Designing an antibody Fv against Gar1

The site on Gar1 poses a problem of mixed chemistry: acidic and basic side chains lie among glycines, alanines and other nonpolar residues. A binder has to accommodate both signs of charge while fitting a surface made partly of very small residues. This Gar1 is an H/ACA RNA-protein complex protein from the TACK group of archaea, and the sequence may cover just one domain.

Target sequence: MESKPRLGAALHVSSSSGNLILKAEGKIRIGDAVYDGDGAKVGTVFDIFGPVSTPFVSVKPRVNAPERYVGAPLFSSRGRG

Starting Fv: VH: EVQLLESGGGLVQPGGSLRLSCAASGFTFEYYAMSWVRQAPGKGLEWVSAIIGLTGNTYYADSVKGRFTISRDNSKNTLYLQMNSLRAEDTAVYYCAKAFGGNAYWGQGTLVTVSS VL: DIQMTQSPSSLSASVGDRVTITCRASQSISDELNWYQQKPGKAPKLLIYATSRLKSGVPSRFSGSGSGTDFTLTISSLQPEDFATYYCQQLDSSLKLTFGQGTKVEIK

All structures and binding effects described here come from computation, not from measurement. Binder residues carry the label HC (heavy chain) or LC (light chain), and numbering is sequential along each chain, not by an antibody scheme. Each mutant is built on and compared with the reference, the best design up to that point.

Mutant 1. What does HC G102K do in CDR-H3, where the glycine only grazes target D36, D38 and A40? Prediction: The mutant binds more tightly and becomes the reference. The lysine lies against target D38, G39 and A40, although LC E32 loses a hydrogen bond to the target N64 backbone. Added reach and a positive charge near an acidic loop probably help, even without a salt bridge.

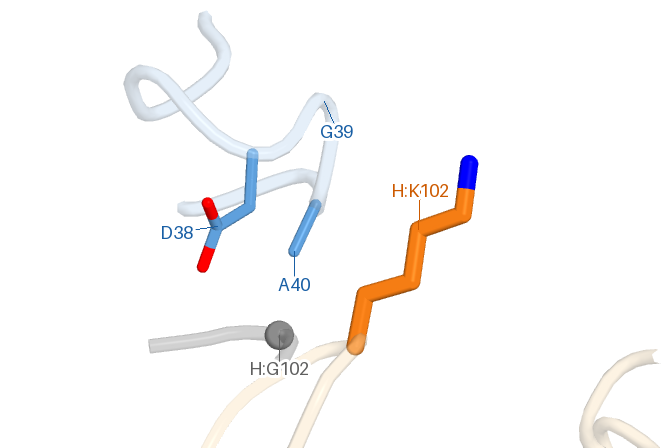
HC G102K beside target D38, G39 and A40, with the old side chain gray, the new one orange and target residues blue. Only one of the repeated predictions is pictured each time, with dashes for its possible hydrogen bonds; only those that persist from model to model count as bonds in the text.

Mutant 2. LC L97 in CDR-L3 makes no steady contact with the target, so how does LC L97W fare? Prediction: It ranks far worse, and the reference stays. The model cannot place the binder with confidence, so contacts offer no explanation. A bulky indole may disturb the neighboring loops or the pairing of the two chains.

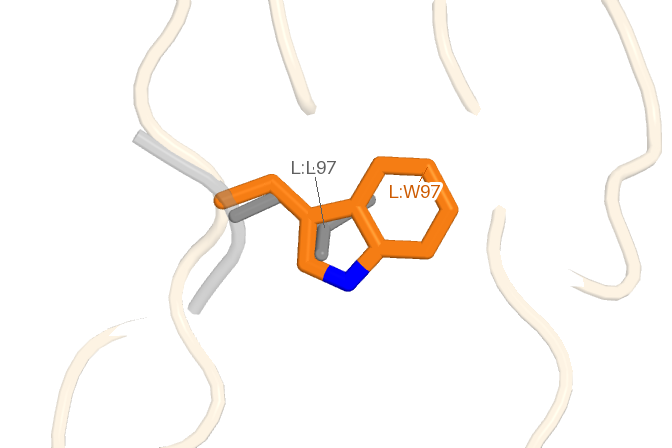
LC L97W, with no target residue near enough to draw.

Mutant 3. What follows from HC K102L, which replaces the lysine lying along target D38, G39 and A40? Prediction: Computed binding goes down sharply, and the lysine is kept. No reliable binding geometry emerges. Since leucine and glycine both trail lysine here, charge or a long, flexible chain probably matters more than bulk alone.

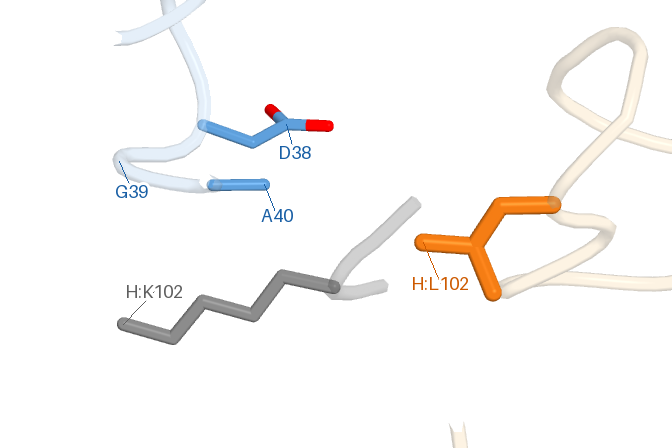
HC K102L overlaid on the earlier pose, with target D38, G39 and A40.

Mutant 4. HC L54 in CDR-H2 rests against target G71; what is the effect of HC L54N? Prediction: Predicted affinity rises, making this the new reference. Asparagine touches the same glycine, so the contacts do not explain the gain. A polar amide may suit a partly exposed loop position better than leucine does.

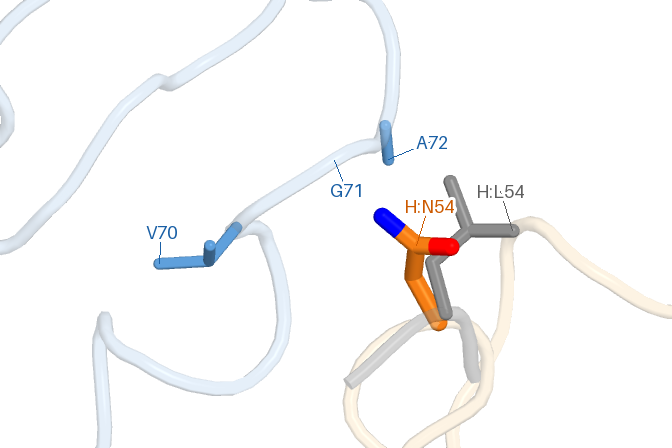
HC L54N with target V70, G71 and A72.

Mutant 5. How does the design respond to HC A99E, at a CDR-H3 position with no lasting target contact? Prediction: Predicted affinity falls steeply, and the swap is dropped. The glutamate sits close to target D36 and D38. Repulsion between like charges is the likely cause, and it appears to outweigh the restored hydrogen bond from LC E32 to the target N64 backbone.

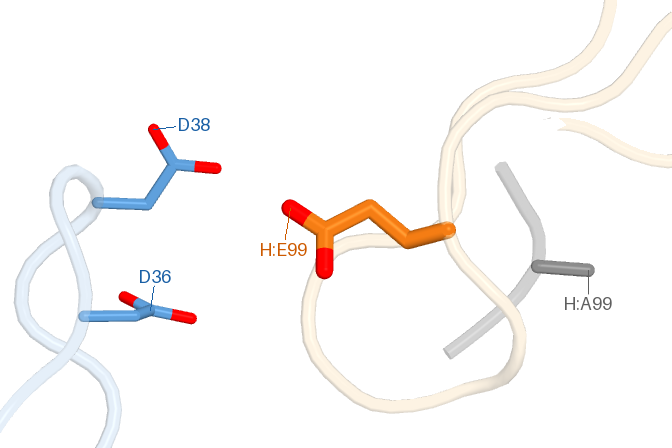
HC A99E near target D36 and D38, with the old binder overlaid on the new pose.

Mutant 6. HC K98 in CDR-H3 forms a salt bridge with target D38, so what comes of HC K98Y? Prediction: The mutant binds much more weakly, and HC K98 stays. Tyrosine hardly reaches D38, and HC Y32 also loses its packing against that aspartate. The lysine seems to supply a countercharge and to help hold the surrounding contacts in place.

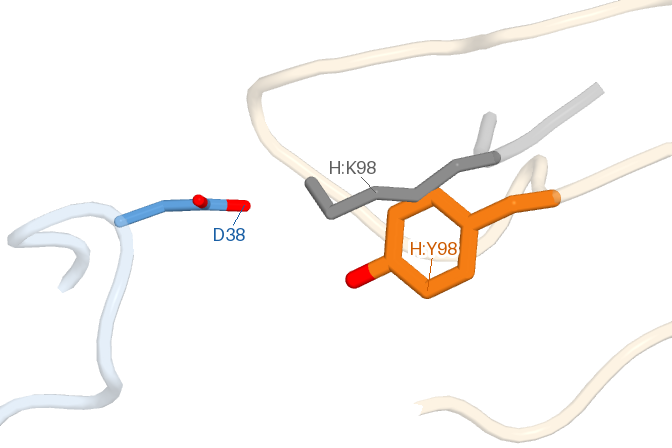
HC K98Y with target D38.

Mutant 7. What happens when HC N103K and LC E32L come together? The CDR-H3 asparagine touches target D38, while the CDR-L1 glutamate contacts target V63 and forms a salt bridge with R68. Prediction: The pair ranks far worse, and neither swap is kept. The model finds no dependable pose. Leucine cannot maintain the salt bridge, and lysine may crowd the region around D38, but their effects cannot be separated.

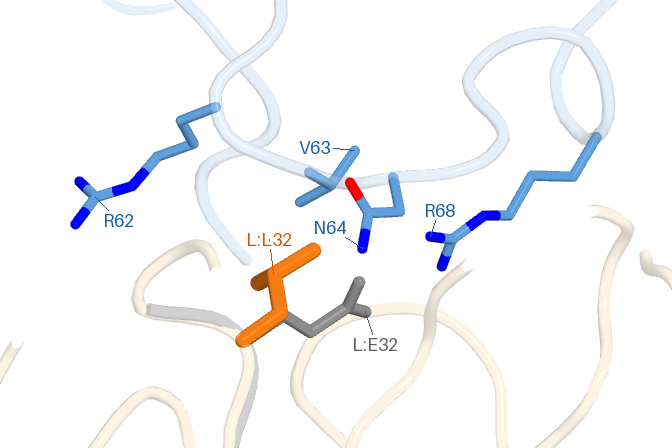
LC E32L overlaid on the earlier pose, with target R62, V63, N64 and R68.

Mutant 8. HC Y31 in CDR-H1 lies against target A72 and P73; how does HC Y31D compare? Prediction: Predicted affinity decreases greatly, leaving the reference unchanged. Aspartate still touches both residues. It probably covers this nonpolar patch less well than a ring does, and its charge is costly to shield from water.

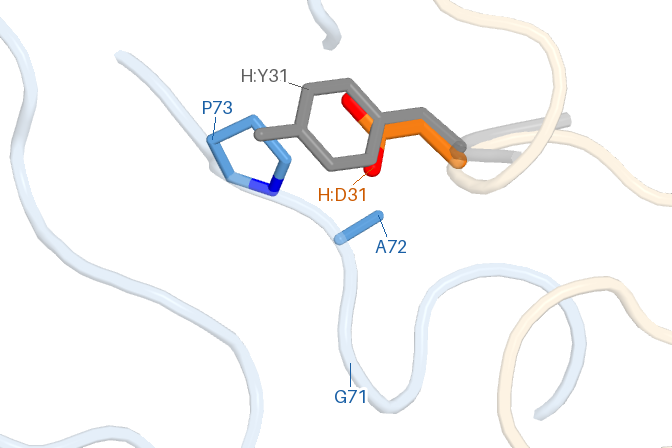
HC Y31D with target G71, A72 and P73.

Mutant 9. Next door, HC Y32 presses against target D38 and hydrogen-bonds to it, so what does HC Y32E do? Prediction: Computed binding goes down a long way, and the tyrosine remains. The swap replaces a hydrogen-bond donor with a negative charge close to D38. As in mutant 5, repulsion is the likely explanation.

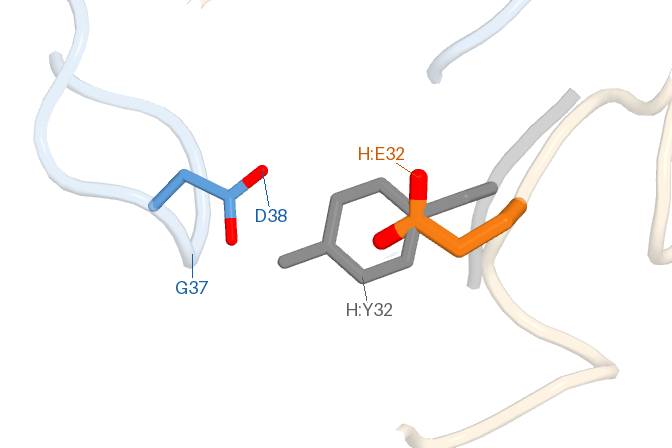
HC Y32E with target G37 and D38.

Mutant 10. What is the result of HC G53P, where the CDR-H2 glycine has no consistent target contact? Prediction: The mutant ranks better and takes over as the reference. Proline meets target A72, which HC Y31 no longer touches, and HC I52 shifts from target E67 and R68 to V70. LC S94 gains a backbone hydrogen bond to target E67, and LC L95 also contacts that glutamate. Proline may stiffen the loop in a useful shape while adding nonpolar contact.

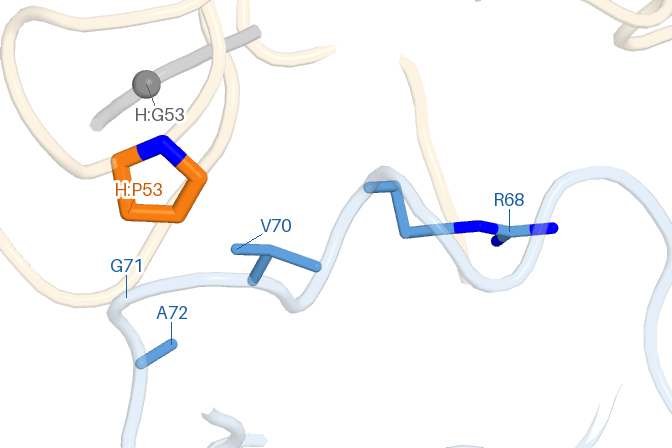
HC G53P with target R68, V70, G71 and A72.

Mutant 11. HC G101 in CDR-H3 just brushes target R68; where does HC G101L leave the design? Prediction: It binds more weakly, so the glycine is retained. Leucine reaches target A40 and V63, but LC S94 loses its backbone hydrogen bond to target E67. The extra bulk may strain the loop or nudge the binder out of position.

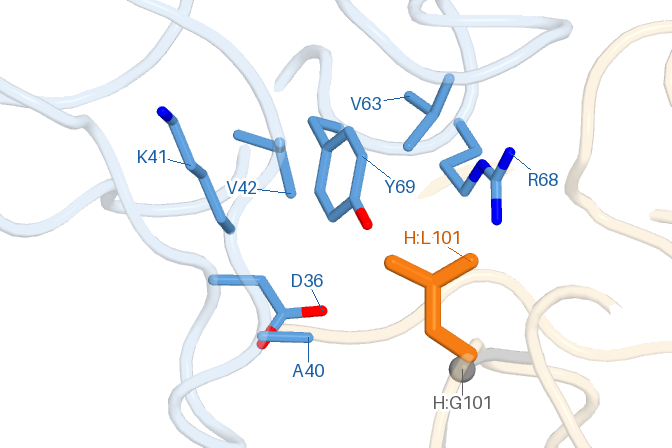
HC G101L with nearby target residues, including A40, V63 and R68.

Mutant 12. What do HC Y31W and LC S94R do together? The tyrosine now touches target P73 and F75, and the CDR-L3 serine hydrogen-bonds through its backbone to target E67. Prediction: Predicted affinity increases, and both swaps enter the reference. Tryptophan keeps the tyrosine's contacts and adds target G37, while arginine preserves the backbone bond without forming a salt bridge. Wider aromatic coverage would fit the result of mutant 8, but neither swap is tested alone, so neither can take the credit.

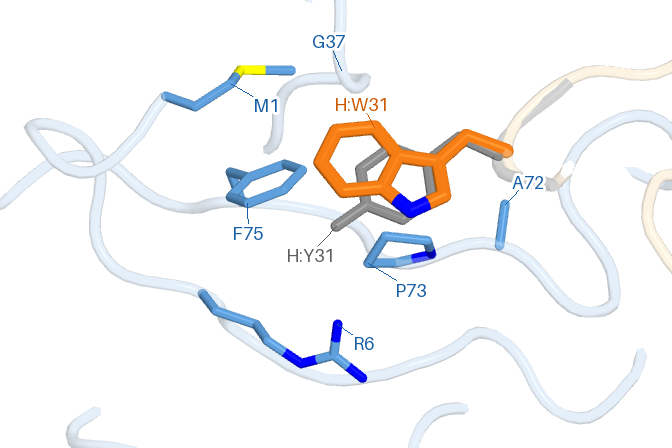
HC Y31W with nearby target residues, including G37, P73 and F75.

Mutant 13. LC D92 in CDR-L3 makes only glancing contact with target N64 and A65, so how does LC D92Y perform? Prediction: It ranks far worse and is set aside. Tyrosine lies against N64 and hydrogen-bonds to it, and other LC hydrogen bonds appear. However, HC Y32 loses its bond to the target D38 backbone, HC A33 leaves target R68, and HC I52 leaves target V70. The LC gains may come at the price of a poorer HC fit.

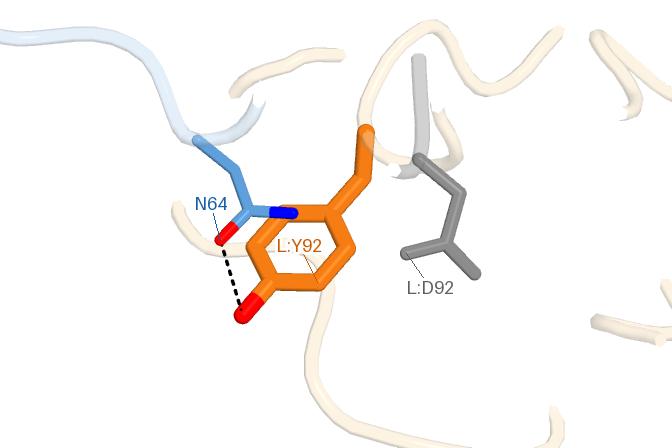
LC D92Y with target N64.

Mutant 14. What changes with HC F100S, given that this CDR-H3 phenylalanine leans on target R68? Prediction: Computed binding is about the same, and the reference stands. Serine hydrogen-bonds to target D38, and LC E32 and LC Q90 gain hydrogen bonds to target N64, while HC N103 loses its packing against D38. The polar gains may roughly offset the lost packing.

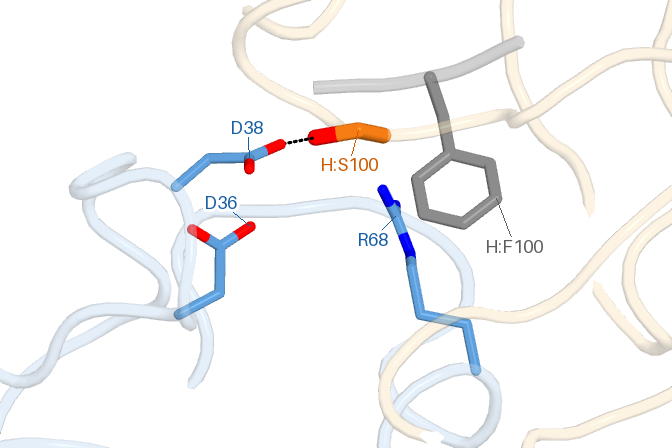
HC F100S with target D36, D38 and R68.

Mutant 15. LC L95 in CDR-L3 nestles against target E67 and R68; what is the effect of LC L95S? Prediction: Predicted affinity falls sharply, so the leucine stays. Serine holds no steady target contact, and the interface rearranges, with LC L91 trading its backbone hydrogen bond to target N64 for one to R68. Leucine probably steadies the complex by covering the hydrocarbon portions of the two charged side chains.

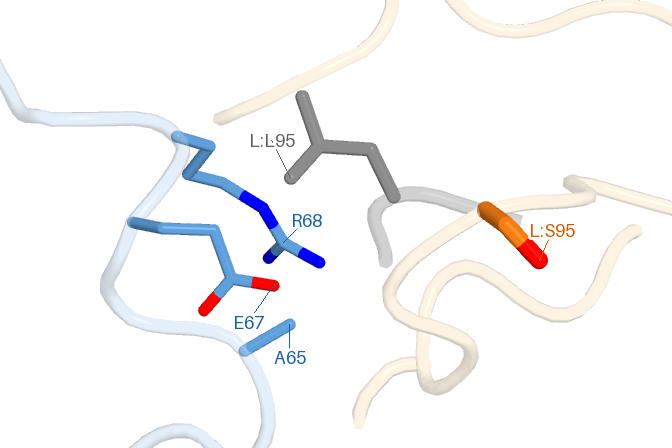
LC L95S with target A65, E67 and R68.

The best design overall is mutant 12, which carries HC Y31W, G53P, L54N and G102K together with LC S94R. It ranks far better than the start, and its interface is predicted with confidence.

Final Fv: VH: EVQLLESGGGLVQPGGSLRLSCAASGFTFEWYAMSWVRQAPGKGLEWVSAIIPNTGNTYYADSVKGRFTISRDNSKNTLYLQMNSLRAEDTAVYYCAKAFGKNAYWGQGTLVTVSS VL: DIQMTQSPSSLSASVGDRVTITCRASQSISDELNWYQQKPGKAPKLLIYATSRLKSGVPSRFSGSGSGTDFTLTISSLQPEDFATYYCQQLDSRLKLTFGQGTKVEIK

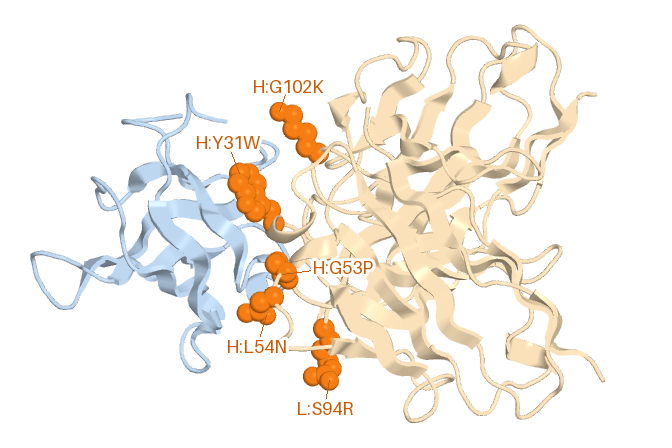
The whole final complex, with the target pale blue, the binder pale orange and side chains that differ from the start as orange spheres.

Around target D38, the predictions favor positive charge and hydrogen-bond donors: lysines at HC 98 and 102, supported by HC Y32 and HC N103. Along target V70 to F75, they favor nonpolar cover from HC I52, HC P53 and an aromatic ring at HC 31, with polar asparagine preferred over leucine at HC 54. On target R62 to R68, the modelled interface pairs LC D31 with R62 and LC E32 with R68, while LC L91 and especially LC L95 supply nonpolar packing. HC 100 tolerates either phenylalanine or serine.

The predictions argue against acidic side chains at HC 31, 32 and 99, against replacing the HC lysines with uncharged bulk, and against shrinking LC L95 to serine. They also disfavor the larger side chains tried at HC 101, LC 92 and LC 97. On this target, a new contact appears most useful when the rest of the interface can still keep its hold.